Client: The target is the cation efflux protein cytoplasmic domain-containing protein from Aeromicrobium sp. A1-2.

Target sequence: MLDGVDPALVDEAEIALNDTPGVIGDDSLQLRWIGHQLHAEPSVQVDGTLDLQAAHAIAHEAQDRLCHHVPKLTEVTVHVGPPAAQDG

Starting minibinder: MPISLSKPNLTTLDFIAIFRERIDVSPAMDARVRRMAIRLFKRYKRLKLSASELEALFNRGVAILQQ

Modelled complex:
Amino acid sequence: MLDGVDPALVDEAEIALNDTPGVIGDDSLQLRWIGHQLHAEPSVQVDGTLDLQAAHAIAHEAQDRLCHHVPKLTEVTVHVGPPAAQDG
Amino acid sequence: MPISLSKPNLTTLDFIAIFRERIDVSPAMDARVRRMAIRLFKRYKRLKLSASELEALFNRGVAILQQ
Repeated sequence: MLDGVDPALVDEAEIALNDTPGVIGDDSLQLRWIGHQLHAEPSVQVDGTLDLQAAHAIAHEAQDRLCHHVPKLTEVTVHVGPPAAQDG
Repeated sequence: MPISLSKPNLTTLDFIAIFRERIDVSPAMDARVRRMAIRLFKRYKRLKLSASELEALFNRGVAILQQ
């Protein structure tokens, strides 16, 4: 059993996440196998002035795109937050 | 036909298509093109580049991929 995930699948996930309207960027996302299914908990950056409903809508769309475009990815939790100003 | 670099709301898939228009992409090179497109798209989103600045970024990407 491989420890890692096929880099092509990671690339597909990055594309789906970053092409989601409202996603400004992401931290490097990781996929992991749990049994025969992939799981992901990516963190994305969205406009910090959005209300919670708008931010949740972006996260939901990102989750839908990830599950649609990445084979065997069945459990996705997208975490949203503003751009990391205190890191820059 | 070529995707315009002045098109609003370019996507990562647009970036991949642009590289495929400019480079004869073999199956062996496909992963490199995809990774370059992802990297450049993240910079594009962060920097709000003009079309000419974006063209320069693509030219550098093509040069790297052809080395």

Consultant: Every structure and every effect on binding here is a computer prediction, not a measurement.

Client: Does F41V in the binder strengthen or weaken the complex?

Consultant: It is predicted to strengthen it. On the binder's second helix, F41 rests against target N18, which the smaller valine only grazes. Binder K45 also loses a hydrogen bond to the backbone of target I24. Lost contacts don't explain a gain, though the bulky ring may have crowded this spot. F41V is kept.

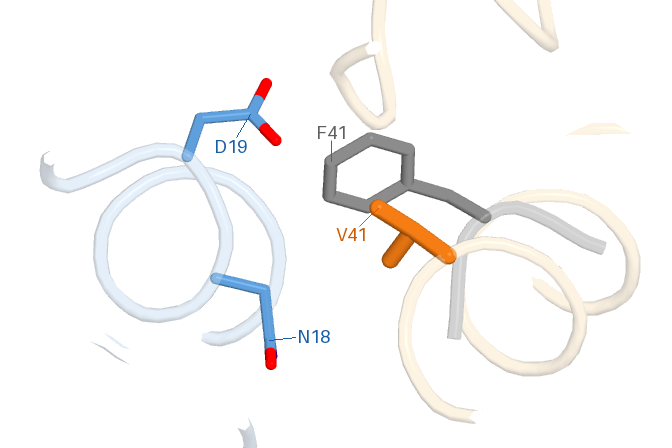
F41V beside target N18 and D19, with the old side chain gray, the new one orange and target residues blue. Here and below, any dashes link polar atoms that lie close in one sampled model; the description keeps to bonds found in a majority of the models.

Client: How would you tag the T12A variant: better, worse or a tie?

Consultant: Better, by prediction. On the first helix, alanine gives up threonine's side-chain hydrogen bond to target D19 but retains the backbone bond to it and the packing against target I15. The hydroxyl appears dispensable, and alanine may suit the helix better. T12A carries forward.

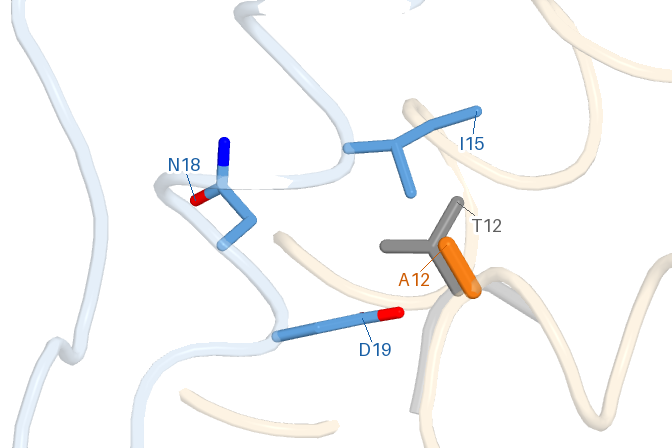
T12A with target I15, N18 and D19.

Client: True or false: L13R together with L54V would impair recognition of the target.

Consultant: False; recognition is expected to improve. Like leucine, arginine on the first helix lies against target I15 and bonds to target D19 through its backbone. It adds a salt bridge to that acidic residue and a hydrogen bond to target H69. Binder R34 gains packing against target A8 and D11, as does binder K42 against target E14. Position 54, on the third helix, has no lasting target contact either way. This variant cannot separate the two changes, and both join the running best.

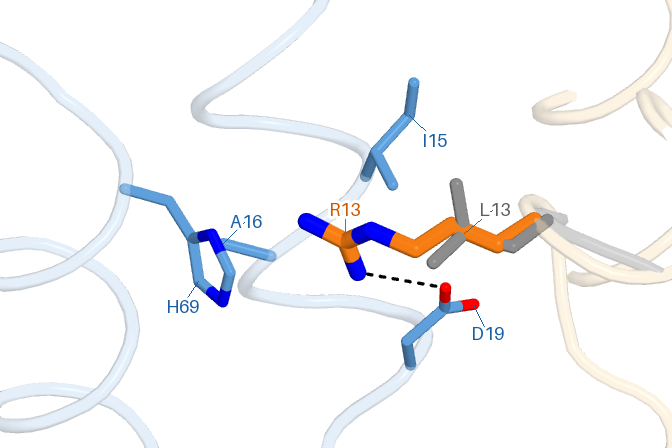
L13R with target I15, A16, D19 and H69.

Client: Is the R13A variant a stronger or weaker binder than the running best?

Consultant: Far weaker, as modelled. Alanine retains the backbone bond to target D19 but loses the salt bridge, along with the contacts to target I15 and H69. That suggests arginine's reach and charge matter here, and R13 stays.

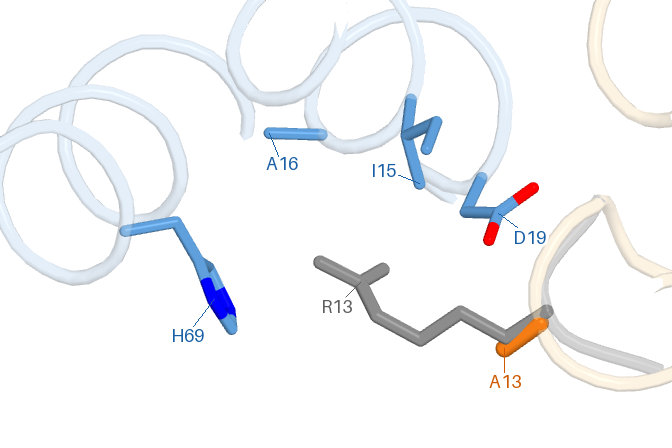
R13A with target I15, A16, D19 and H69.

Client: Does R46E strengthen or weaken the complex?

Consultant: It weakens the predicted complex. R46, on the second helix, only brushes target I24 and Q86. Glutamate makes no consistent contact, and binder K42 stops packing against target E14. A negative charge may be unwelcome near this acidic surface. The change is dropped.

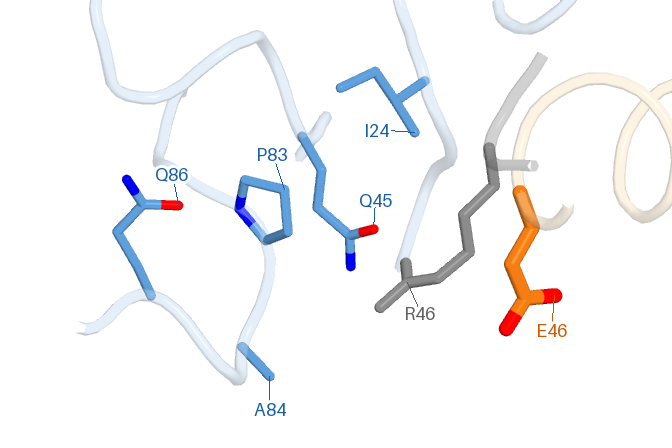
R46E with target residues including I24 and Q86.

Client: Better, worse or a tie for V41M?

Consultant: Much worse, in the prediction. Methionine presses against target N18, where valine only skims N18 and D19. Meanwhile binder K42 loses its packing against target E14 and N18, and binder K45 loses its bond to the backbone of target T20. As with phenylalanine, a larger side chain may crowd the site. V41 stays.

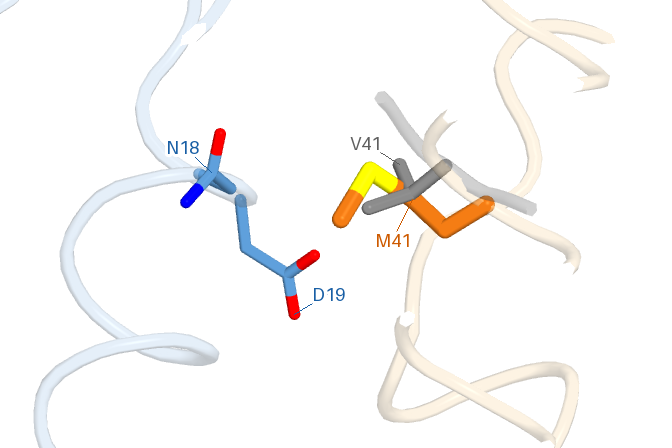
V41M with target N18 and D19.

Client: True or false: R13H with K42L would impair recognition.

Consultant: True; predicted recognition suffers badly. The binder can no longer be placed reliably, so its new contacts are unknown. The changes remove R13, which pairs with target D19, and the second helix's K42, which pairs with target E14 and D26. Histidine is mostly neutral and leucine uncharged, so lost charge pairing is plausible, though neither can be singled out. Both are discarded.

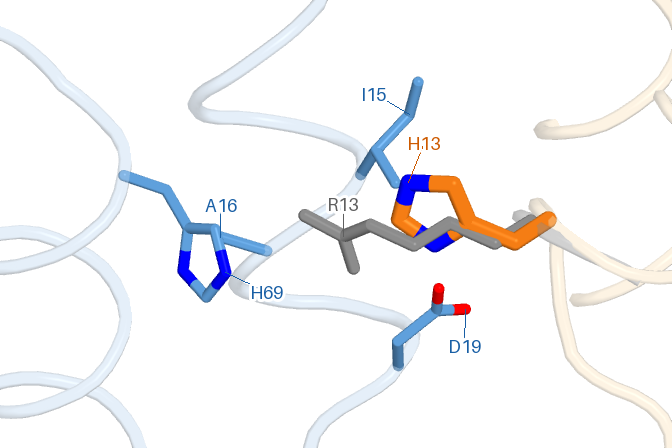
R13H with target I15, A16, D19 and H69.

Client: Does the T11S variant bind more strongly or more weakly than the running best?

Consultant: Much more weakly, by prediction. In the loop before the first helix, threonine and serine both sit against target D19, so the contacts don't explain the drop. Threonine's extra methyl group might help shape the entry to the helix. T11 remains.

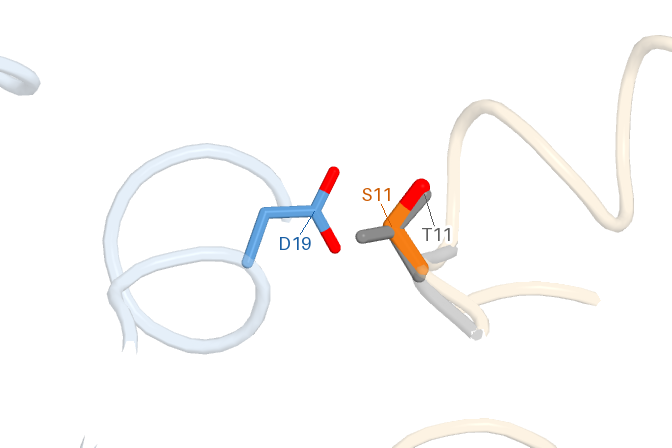
T11S with target D19.

Client: Does A31M strengthen or weaken the complex?

Consultant: It is computed to weaken it. A31, on the second helix, grazes target D11, and methionine adds only a faint touch on target P7. Binder R34 gains a salt bridge to target E12 but loses the one to D11, along with its packing against target A8 and D11. The added bulk may push R34 out of a better arrangement. A31 is retained.

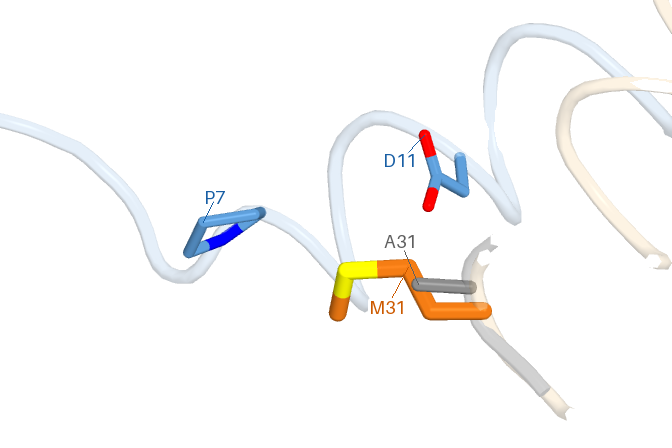
A31M with target P7 and D11.

Client: Which tag fits K45Y: better, worse or tie?

Consultant: Worse, by a large predicted margin. From the second helix, K45 donates hydrogen bonds to the backbone of target N18, T20 and V23. With tyrosine, no dependable binding arrangement emerges. A rigid ring with a hydroxyl probably cannot replace a flexible chain whose charged tip nestles among backbone oxygens. K45 stays.

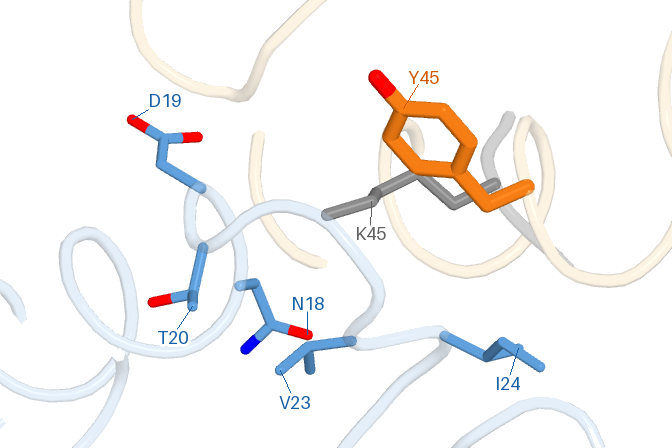
K45Y with target N18, D19, T20, V23 and I24.

Client: True or false: R46Q would impair recognition.

Consultant: False; modelled recognition holds about steady. Glutamine still brushes target I24, though no longer Q86. Packing is lost between binder R35 and target D11, and between binder K42 and target E14, at no clear cost. Since a neutral residue is tolerated, glutamate's earlier penalty more likely reflects its negative charge. The running best keeps R46.

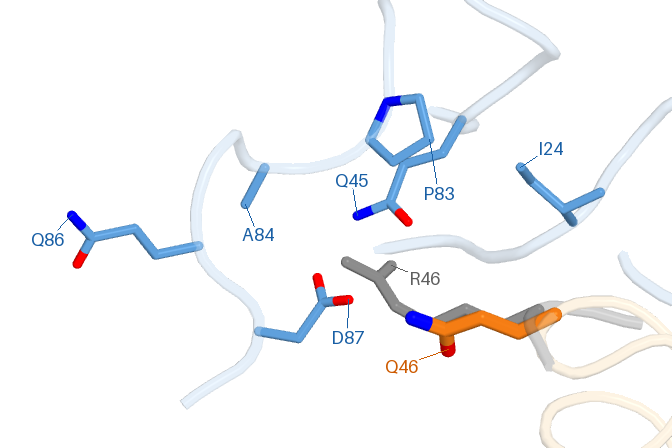
R46Q with target residues including I24, Q86 and D87.

Client: Is the variant with R13Y and V41A stronger or weaker than the running best?

Consultant: It is expected to be far weaker, and its position on the target is too uncertain to read contacts. Tyrosine cannot reproduce arginine's salt bridge to target D19, while alanine shortens a side chain that only just reaches target N18 and D19. The result fits the importance of R13 but cannot tell us how V41A would fare alone. Neither is kept.

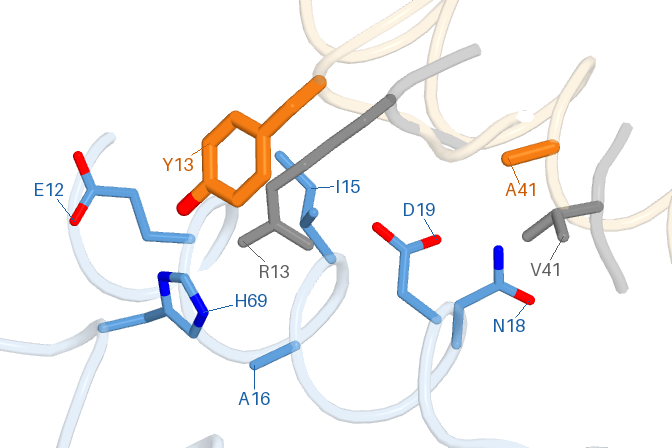
R13Y and V41A with target residues including I15, N18, D19 and H69.

Client: Do T11V and K45Q together strengthen or weaken the complex?

Consultant: They weaken it greatly in the prediction, leaving no trustworthy placement. Valine has threonine's shape but lacks its hydroxyl beside target D19. Glutamine is shorter than lysine and uncharged, so it may hold the backbone of target N18, T20 and V23 poorly. Either change or both could be responsible, and both are dropped.

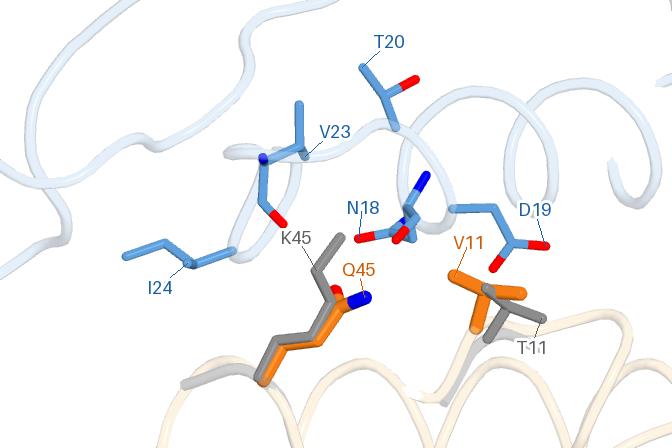
K45Q and T11V laid onto the earlier design's pose, with target N18, D19, T20, V23 and I24.

Client: Better, worse or a tie for R35A with R46K?

Consultant: Worse, as computed. On the second helix, alanine loses R35's packing and salt bridge with target D11. K46 stays positive and still skims target I24, while binder K42 loses its packing against target E14. Because position 46 tolerates glutamine, the missing salt bridge is a plausible cause, but no variant isolates it. Neither change carries forward.

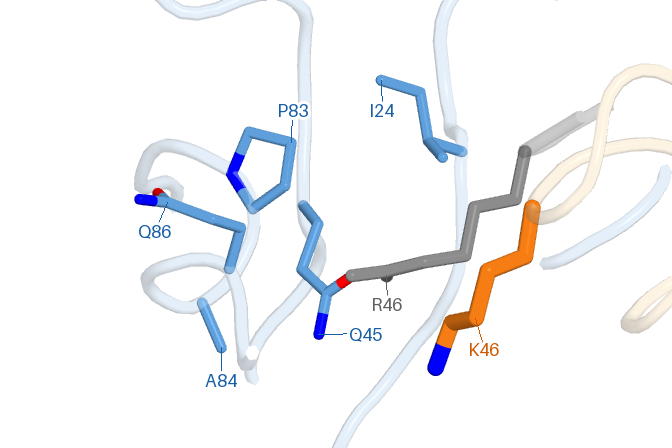
R46K with target residues including I24 and Q86.

Client: True or false: K42N would impair recognition.

Consultant: True, and the predicted loss is large. Lysine lies against target E14 and N18 and forms salt bridges with E14 and D26. Asparagine makes only glancing contact with target N18, I24 and G25, and binder R35 and I38 stop packing against target D11. It seems to lack the length and charge to span the acidic pair. K42 remains.

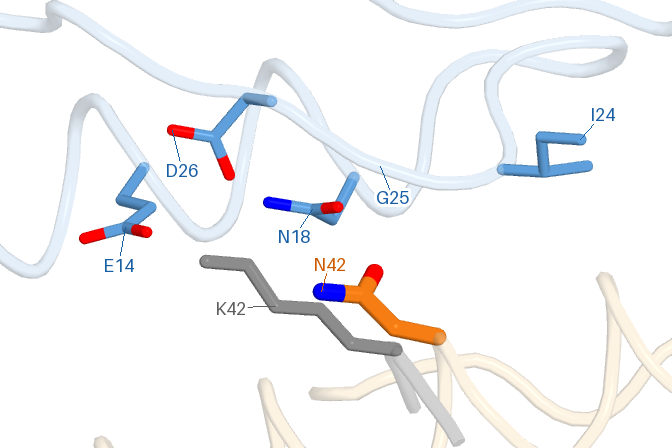
K42N with target E14, N18, I24, G25 and D26.

Client: Is the variant with K7N and K42R a stronger or weaker binder than the running best?

Consultant: Weaker, by prediction. Binder position 7, in a loop, has no stable target contact before or after. R42 retains the packing against target N18 and the salt bridge to D26 but loses hold of E14. Arginine's broad tip may fit between the acids less well, although K7N could also contribute. Neither is adopted.

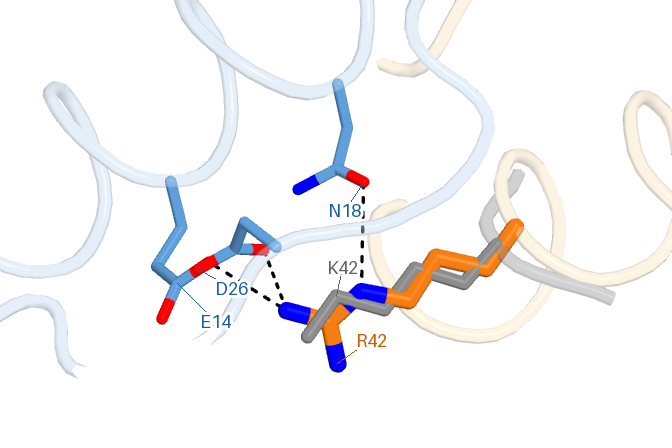
K42R with target E14, N18 and D26.

Client: Which design is best overall?

Consultant: The one carrying T12A, L13R, F41V and L54V. It is predicted to bind far better than the start, with a confidently modelled interface.

Final sequence: MPISLSKPNLTARDFIAIFRERIDVSPAMDARVRRMAIRLVKRYKRLKLSASEVEALFNRGVAILQQ

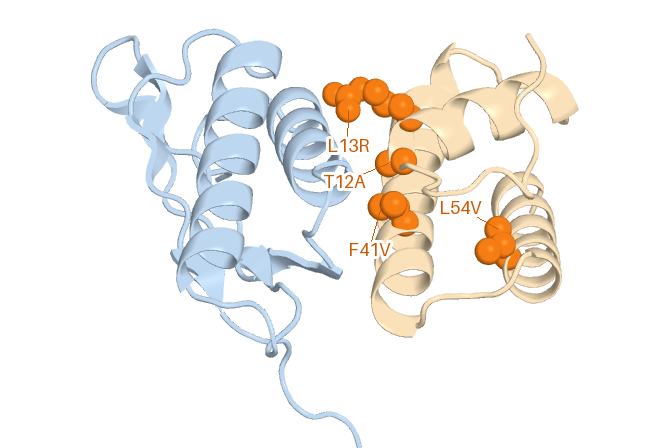
The final complex, with the target pale blue, the binder pale orange and side chains that differ from the start as orange spheres.

Client: What does this target want from a binder?

Consultant: The predictions favor positive side chains matched to the acids around target I15. On the binder's first helix, that means a small A12 and a long, charged R13, both covering I15 and bonding through their backbones to target D19, with the arginine also reaching target H69. Just before them, threonine is strongly preferred to serine at position 11.

On the second helix, the favored design pairs R34 and R35 with target D11 and lays the hydrophobic I38 across target D11, E14 and I15. Lysine is preferred at 42, bridging target E14 and D26, and at 45, holding the target's backbone.

The predictions argue against replacing binder R13, K42 or K45, putting bulky residues at 31 or 41, or placing a negative charge at 46. Closer contact is not always a gain: at 41, a valine that scarcely meets the target is favored over larger residues that press against it.